The target is a DUF7803 domain-containing protein from Medicago truncatula, or possibly one domain of it.

Target sequence: MDVDSQPGMEETILVGDDLMMGPPSPIVPPEIASHVLQGVDLCDGILRNLFLCLQINDIEPFCQDEIALYKQCAERRDKEIRNRLQDSEFKLGSSMPLDAAKERSTQLEAEVTSLERHLILASGVQGIEGFRTRWSLHGRLTDSKKRLESLKQGMDERKR

The site is mostly helical, with hydrophobic residues such as Phe51 and Leu54, polar ones such as Gln55, Tyr70 and Arg77, and loops around Pro26 and Asp58. The binder is an 82-residue miniprotein that approaches it with two helices and a loop.

Starting binder: SKEVMFYMNVIEEYFQFPLPLPFEVDIPVDGKIIRIKITAPTSNNPPEMSVEAADGGEKLSDREIIKALKKLLKILVKKMDQ

Structure prediction before any mutation:
Amino acid sequence: MDVDSQPGMEETILVGDDLMMGPPSPIVPPEIASHVLQGVDLCDGILRNLFLCLQINDIEPFCQDEIALYKQCAERRDKEIRNRLQDSEFKLGSSMPLDAAKERSTQLEAEVTSLERHLILASGVQGIEGFRTRWSLHGRLTDSKKRLESLKQGMDERKR
Amino acid sequence: SKEVMFYMNVIEEYFQFPLPLPFEVDIPVDGKIIRIKITAPTSNNPPEMSVEAADGGEKLSDREIIKALKKLLKILVKKMDQ
């Protein structure tokens, strides 16, 4: 029983993989970026400390505290940004002219379709490069679907 | 390699939020000049980094790439402190 803690652990847990285990950071469209990012902790001080450690040391066994602190800060940052993105899309759906909201919905639908196609194409790519590509595409797809859903909910709120 | 991807990922995230601007630098490593380019993020694309020999002809080893990325980190920390 306790024996199983050794071989599988080294194979599945790598320092670089640990940083990529969470979802990728959200992309913020420029037209709403000032609103979405206002007051958000962007982790710049923690990133500075991580960069300072990495310029001097090899990743393993060093810099593990700095990596953990950045992962925690990035998780909080990205959660806040995602909440603000979805709220912004809902407000746009409920308040912008209806034909403009429909056009934005069409643009987001096209982006979702494009990401689904790229994700299918990436399914055949092997190794860490393939993993990183699928990880990034899946995160972008998830975020785009949430934005589209929020936009449509805002549009639906204005119906009788 | 996994190490190279780790360095590239954390550097790209810095260019996603605190500094969403394109960046380019040439770094001397072991008698070569290594060019690092980082694209600006767009509505649809995150920053993307490339690391290649400035003369375009030589394939870089992981060791050379990591040395260049560590020198880039030193440059970035200095910029953050200004």
């Amino acid at each position: 029983m306790d024996v199983d803690s050794q071989p599988g652990m080294e194979e599945t847990i790598l320092v670089g993989d640990d940083l990529m285990m969470g979802p990728p950071s959200p992309i913020v469209p420029p037209e709403i970026a000032s609103h979405v990012l206002q007051g958000v902790d962007l982790c710049d001080g923690i990133l500075r400390n991580l960069f300072l450690c990495l310029q001097i040391n090899d990743i393993e066994p060093f810099c593990q505290d700095e990596i953990a602190l950045y992962k925690q800060c990035a998780e909080r940052r990205d959660k806040e940004i995602r909440n603000r993105l979805q709220d912004s899309e809902f407000k746009l759906g409920s308040s912008m002219p209806l034909d403009a909201a429909k056009e934005r919905s069409t643009q987001l639908e096209a982006e979702v379709t494009s990401l689904e196609r790229h994700l299918i194409l990436a399914s055949g790519v092997q190794g860490i490069e393939g993993f990183r590509t699928r990880w990034s595409l899946h995160g972008r797809l998830t975020d785009s679907k949430k934005r589209l859903e929020s936009l449509k909910q805002g549009m639906d709120e204005r119906k009788r | 390699s996994k190490e190279v991807m780790f360095y590239m990922n954390v550097i790209e995230e810095y260019f996603q939020f605190p500094l969403p601007l394109p960046f380019e630098v040439d770094i001397p490593v072991d008698g070569k000049i290594i060019r690092i380019k980082i694209t600006a993020p767009t509505s649809n694309n995150p920053p993307e980094m490339s690391v290649e020999a400035a003369d375009g002809g030589e394939k870089l080893s992981d060791r050379e790439i990591i040395k260049a990325l560590k020198k880039l980190l030193k440059i970035l920390v200095k910029k953050m402190d200004q």

Nothing here is measured; every structure and outcome is a computed prediction. Each candidate makes swaps in the template, the best binder so far, and is compared with it.

## Candidate 1

Should glutamate 13 to proline and leucine 73 to valine be adopted, the target is predicted to be held more weakly. In the binder's first helix, proline cannot repeat glutamate's hydrogen bond to target Tyr70 and may strain the backbone. In the second helix, the shorter valine no longer reaches target Leu54. Either could matter, and the template stays.

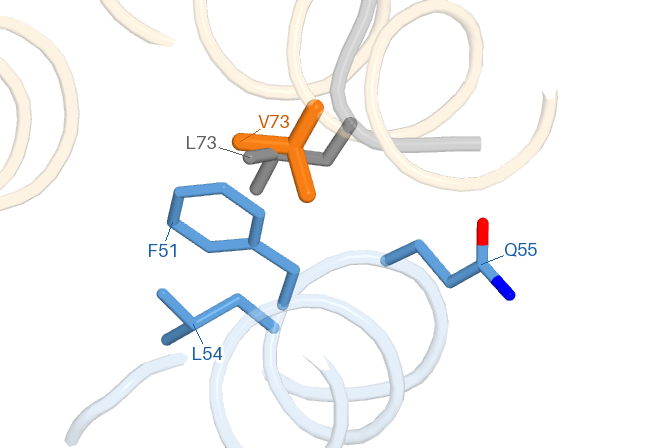
Leucine 73 to valine near target Phe51, Leu54 and Gln55, with the old side chain gray, the new one orange and target residues blue. In every panel, a dashed line is a polar contact in that particular model; the text goes by what most predictions agree on, which may be fewer bonds.

## Candidate 2

The model suggests that glutamate 12 to threonine with aspartate 81 to glutamate leaves affinity about where it was. Glutamate at the end of the second helix preserves the salt bridge to target Arg48. Threonine gives up the one to target Arg132, which therefore looks dispensable. Neither swap is kept.

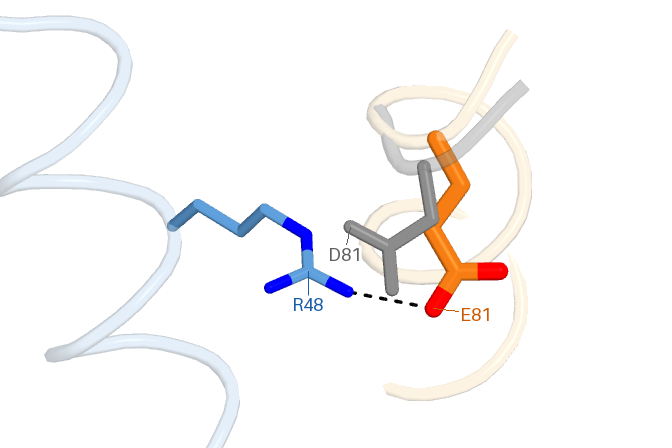
Aspartate 81 to glutamate beside target Arg48.

## Candidate 3

Next come glutamate 12 to threonine and glutamine 16 to leucine. Predicted call: little change in binding. The bridge to target Arg132 goes again, and leucine's nonpolar side chain cannot hydrogen-bond to the backbone of target Pro26. New packing elsewhere, including binder Val10 against target Leu54, may compensate. The template stands.

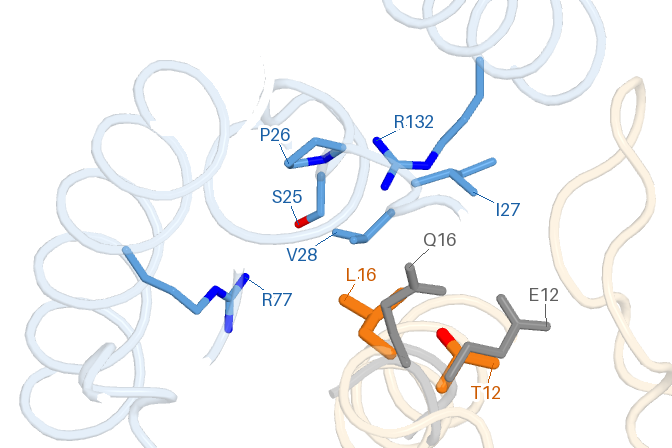
Glutamine 16 to leucine and glutamate 12 to threonine, with target Ser25 to Val28, Arg77 and Arg132.

## Candidate 4

With phenylalanine 17 to leucine, proline 46 to methionine and aspartate 81 to asparagine, the modelled grip is weaker. The binder's ring spreads across target Pro26, Leu37, Leu42, Arg77 and Ile81, whereas leucine retains only Leu42. Neutral asparagine loses the salt bridge to target Arg48, and the loop methionine trades target Ile27 for Ser136. These effects cannot be separated, and all three swaps are dropped.

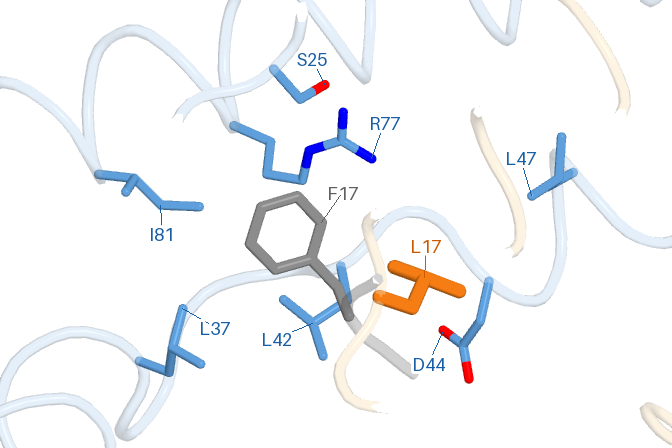
Phenylalanine 17 to leucine among target Leu37, Leu42, Arg77 and Ile81.

## Candidate 5

The model suggests that tyrosine 7 to leucine, glutamate 12 to glutamine and methionine 80 to alanine leave affinity far lower. Leucine meets target Leu54 instead of Ile59, and alanine is too short to cover target Phe51. Since losing the bridge to target Arg132 is tolerated earlier, the shrunken hydrophobic side chains are the likelier cause. The template is unchanged.

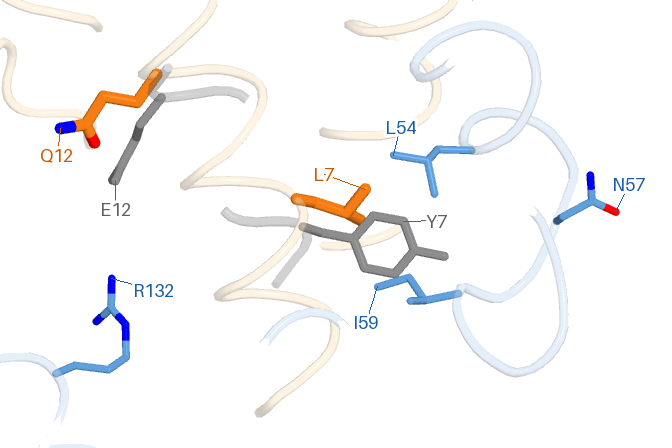
Tyrosine 7 to leucine and glutamate 12 to glutamine, with target Leu54, Ile59 and Arg132.

## Candidate 6

Here the swaps are lysine 2 to tyrosine, leucine 73 to glutamine and lysine 74 to leucine. Predicted call: binding is much the same. Tyrosine leaves target Leu14 and Ile128 for Ile59. Glutamine still lies against target Phe51 and Leu54 and hydrogen-bonds to Gln55, while the new leucine touches Gln55 without the old backbone hydrogen bond. Gains and losses seem to balance, and nothing is kept.

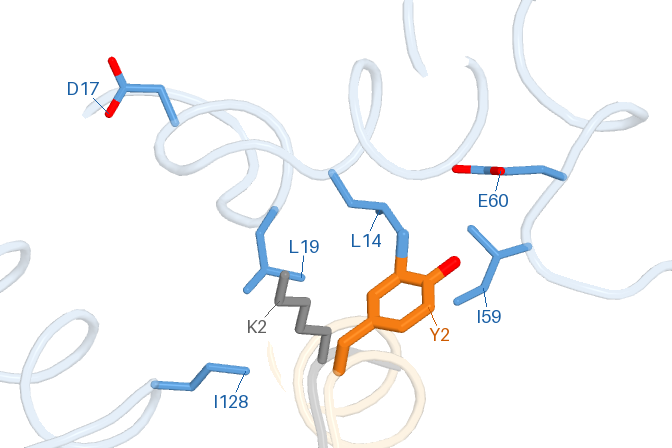
Lysine 2 to tyrosine, with target Leu14, Ile59 and Ile128.

## Candidate 7

Should glutamate 3 to phenylalanine, isoleucine 11 to valine and glutamine 16 to asparagine be adopted, the target is expected to be held about equally tightly. Phenylalanine keeps target Ile59 and adds Glu60, and position 11 has little contact to lose. Asparagine finds a substitute hydrogen bond, to target Ser25. The template remains.

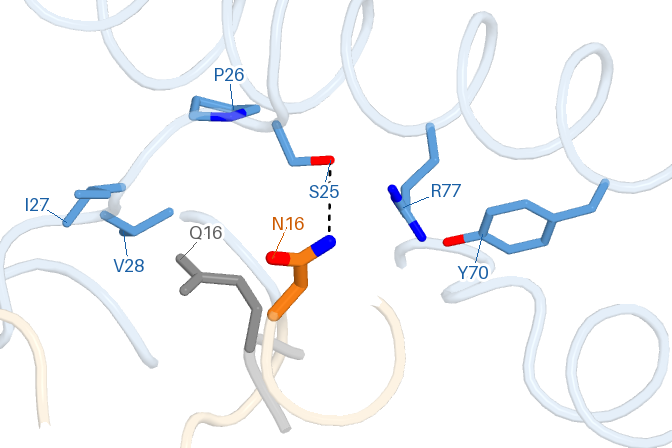
Glutamine 16 to asparagine near target Ser25 and Pro26.

## Candidate 8

The model suggests that asparagine 9 to glutamine with glutamate 13 to aspartate leaves affinity higher. Asparagine only grazes target Arg132 and Trp135; the longer glutamine hydrogen-bonds to the first and rests against the second. Aspartate maintains the hydrogen bond to target Tyr70 with a shorter, less flexible side chain. Either or both may help, and this becomes the template.

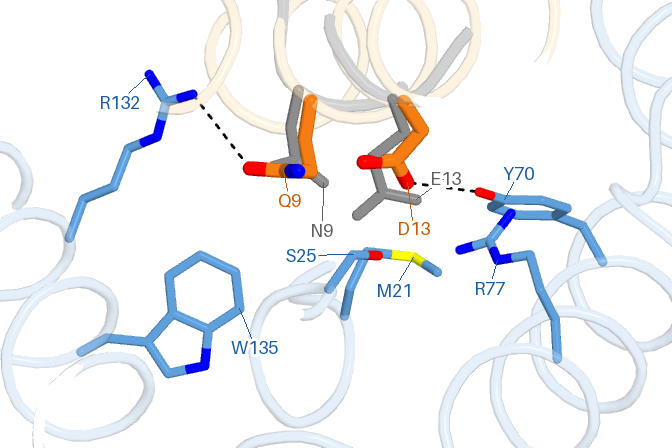
Asparagine 9 to glutamine and glutamate 13 to aspartate, with target Tyr70, Arg132 and Trp135.

## Candidate 9

Now take glutamate 12 to aspartate, tyrosine 14 to tryptophan and proline 18 to glutamate. Predicted call: binding falls sharply. Aspartate still pairs with target Arg132, but tryptophan keeps target Phe51 while losing Leu47. The new glutamate puts a negative charge beside target Asp44, a plausible source of repulsion. The swaps are discarded.

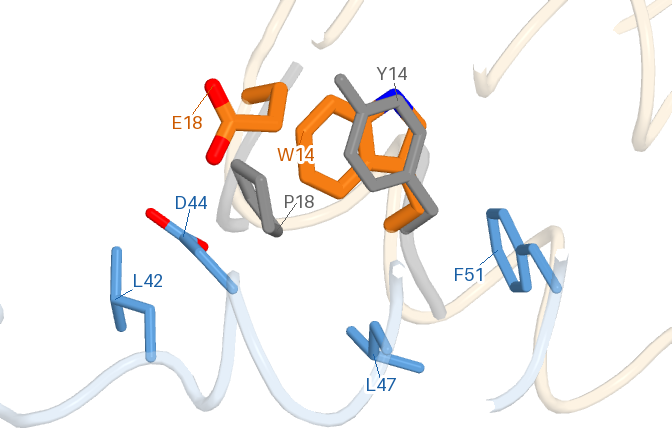
Tyrosine 14 to tryptophan and proline 18 to glutamate, with target Asp44, Leu47 and Phe51.

## Candidate 10

With threonine 42 to histidine, lysine 70 to methionine and leucine 76 to glutamate, the predicted hold is far weaker. Loop position 42 contributes little contact either way. Methionine lacks lysine's charged tip, losing the salt bridge to target Asp58 and the hydrogen bond to the Asn57 backbone. Glutamate, a poor partner for an aromatic face, abandons target Phe51. The template stays.

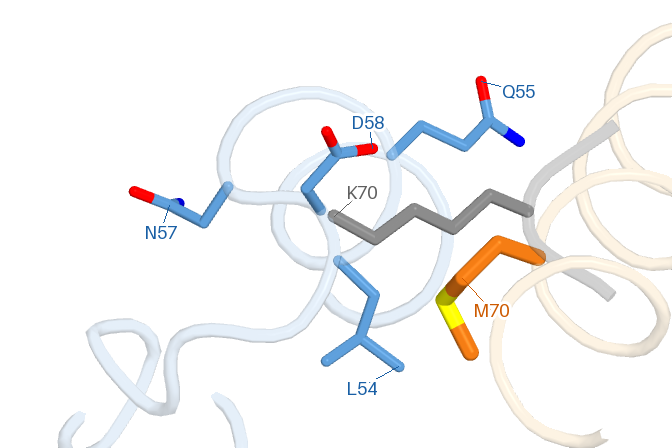
Lysine 70 to methionine near target Gln55, Asn57 and Asp58.

## Candidate 11

The model suggests that aspartate 13 to serine, lysine 70 to phenylalanine and leucine 76 to methionine leave affinity much lower. Methionine retains target Phe51, but serine loses the hydrogen bond to target Tyr70. Phenylalanine lies against target Leu54 and Asp58 without replacing lysine's polar bonds, and binder Phe6 loses target Leu54 and Ile59. Lost polar anchors may loosen both helices. Nothing carries forward.

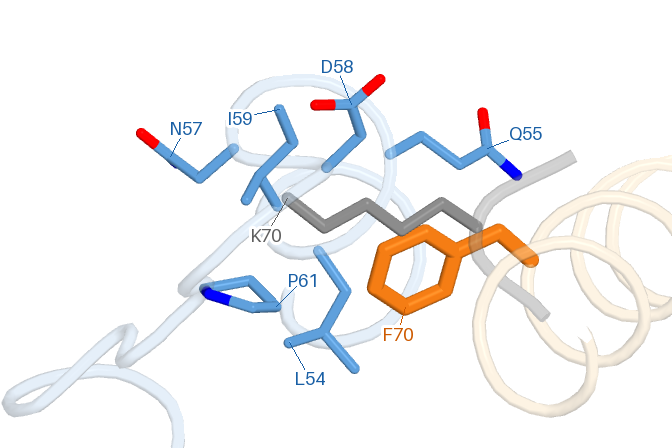
Lysine 70 to phenylalanine near target Leu54, Asn57 and Asp58.

## Candidate 12

This candidate has glutamine 9 to phenylalanine and serine 43 to glutamate. Predicted call: no clear effect on binding. The ring exchanges the hydrogen bond to target Arg132 for packing against Tyr70 and Trp135. The loop glutamate touches target Pro30 but nears the like-charged Glu31, perhaps offsetting a new salt bridge from binder Asp13 to target Arg77. The template stands.

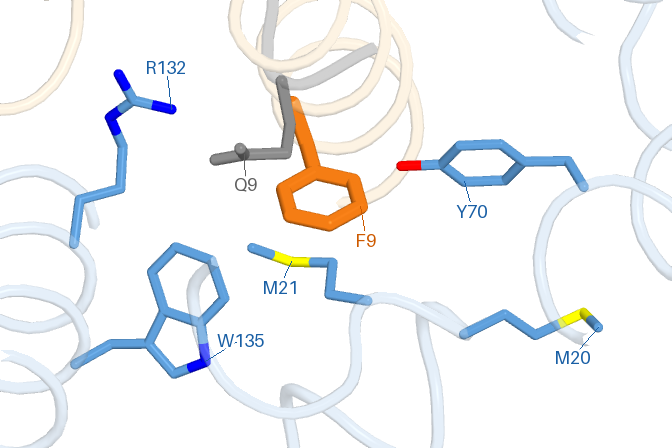
Glutamine 9 to phenylalanine, with target Tyr70, Arg132 and Trp135.

## Candidate 13

Should glutamate 12 to tyrosine, proline 18 to serine and lysine 70 to threonine be adopted, the target is predicted to be held less tightly. Tyrosine finds no stable partner, while serine hydrogen-bonds to target Asp44. Threonine touches target Gln55 but loses Asn57 and Asp58. Every replacement of this lysine accompanies a predicted loss, which implicates it without isolating it. The swaps are dropped.

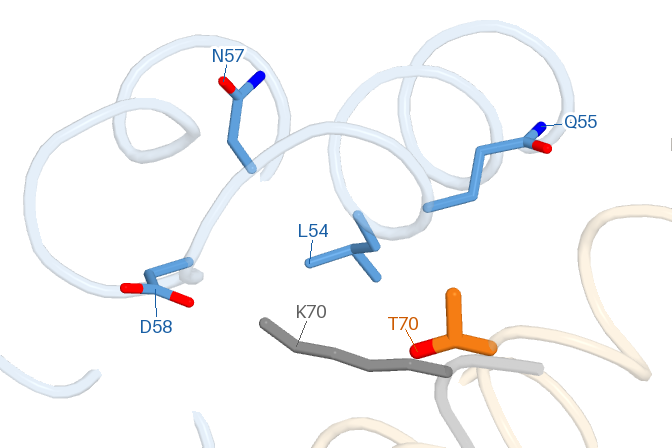
Lysine 70 to threonine near target Gln55, Asn57 and Asp58.

## Candidate 14

The model suggests that methionine 8 to lysine, proline 18 to leucine and proline 20 to arginine raise affinity. Lysine makes no lasting contact, where methionine made little. Leucine adds hydrophobic packing with target Leu42 beside Asp44. Arginine reaches from a previously unengaged loop position to target Leu37 and hydrogen-bonds to the Val28 backbone. Binder Phe17 gives up those two target leucines, but the wider coverage plausibly outweighs this. All three swaps enter the template.

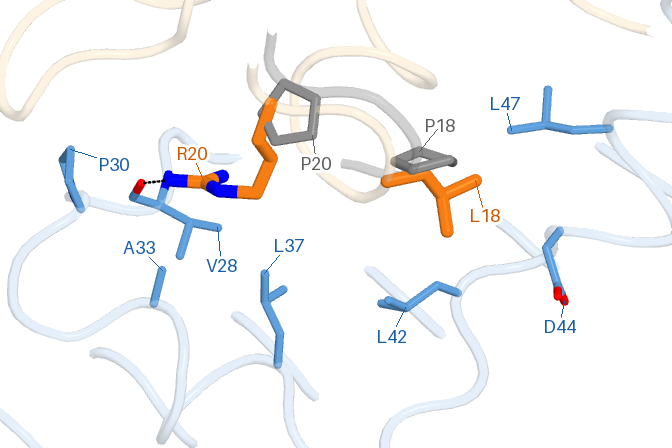
Proline 18 to leucine and proline 20 to arginine, with target Val28, Leu37, Leu42 and Asp44.

## Candidate 15

Consider glutamine 9 to glutamate and asparagine 45 to histidine. Predicted call: binding is essentially unchanged. Glutamine, which in this template rests on target Met21, gives way to a salt bridge with target Arg132. The loop histidine loses asparagine's hydrogen bond to target Arg140, so the changes may cancel. Neither is kept.

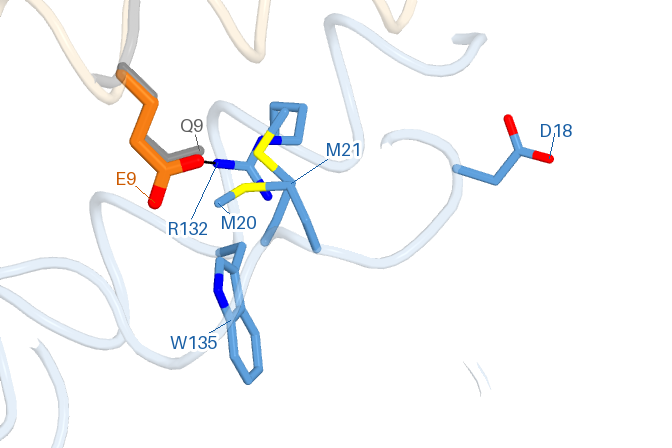
Glutamine 9 to glutamate near target Met21 and Arg132.

## Candidate 16

With methionine 5 to glutamine, tyrosine 14 to methionine and phenylalanine 17 to methionine, the expected grip is about the same. Glutamine keeps target Arg132, and Met14 keeps target Phe51. Binder Met17 retains target Pro26, Arg77 and Ile81, which leucine loses in candidate 4, suggesting that a long, flexible chain can stand in for the ring. The template remains.

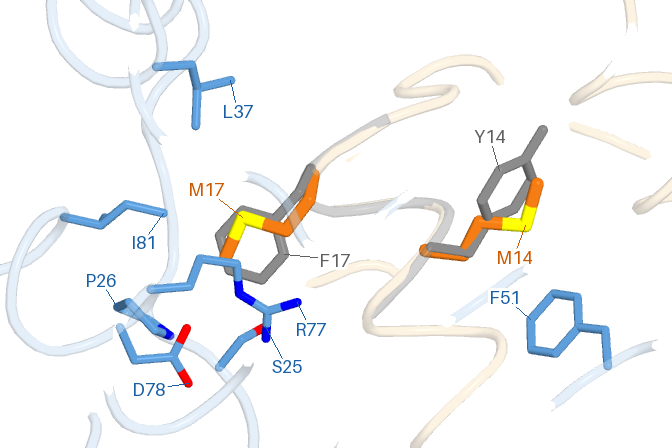
Tyrosine 14 to methionine and phenylalanine 17 to methionine, with target Pro26, Phe51, Arg77 and Ile81.

## Candidate 17

The model suggests that isoleucine 11 to alanine, leucine 73 to glutamine and leucine 76 to lysine leave affinity far lower. Position 11 stays marginal, glutamine keeps only target Phe51, lysine loses that ring, and the binder shifts on the target. Glutamine 73 is tolerated in candidate 6, so the charge at 76 is the stronger suspect, though alanine might also disturb the binder's fold. The swaps are discarded.

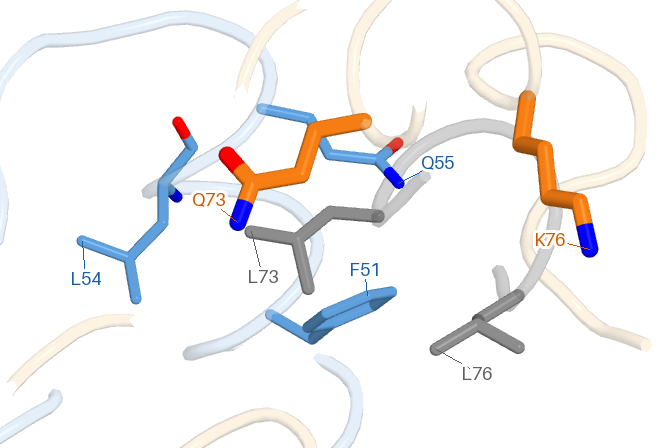
Leucine 73 to glutamine and leucine 76 to lysine, with target Phe51, Leu54 and Gln55.

## What the predictions favor

The best design is candidate 14, which includes the swaps from candidate 8. Its modelled interface is confident, and it is predicted to bind far better than the starting binder.

Final binder: SKEVMFYKQVIEDYFQFLLRLPFEVDIPVDGKIIRIKITAPTSNNPPEMSVEAADGGEKLSDREIIKALKKLLKILVKKMDQ

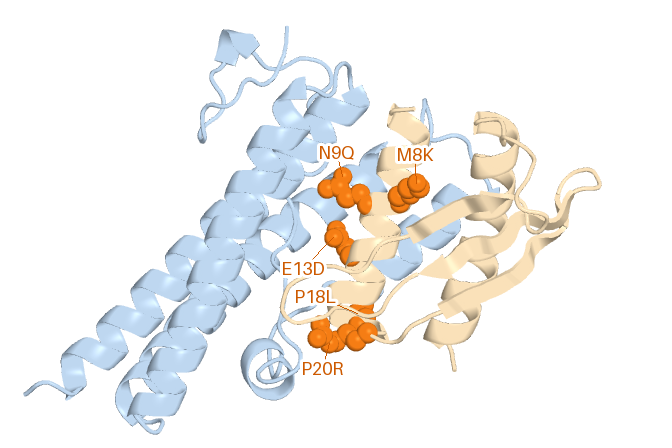
The final complex, with the target pale blue, the binder pale orange and side chains that differ from the start as orange spheres.

The predictions favor hydrophobic cover over target Phe51, Leu54 and Ile59, supplied by binder Phe6, Tyr7, Val10, Tyr14, Leu73, Leu76, Val77 and Met80. Binder position 17 suits phenylalanine or methionine, reaching target Pro26, Arg77 and Ile81. Nearby, binder Leu18 and Arg20 extend the interface to target Leu42, Leu37 and Val28.

Around this core, the predictions favor matched polar partners: an acid at binder 13 for target Tyr70 and Arg77, lysine at binder 70 for target Asn57 and Asp58, and an acid at binder 81 for target Arg48. Binder positions 9, 12 and 16 appear more forgiving.

Avoid a charge at binder 76, an acid facing target Asp44, markedly smaller side chains over Phe51 and removal of the polar anchors. Because the swaps always come in groups, each of these preferences is an inference.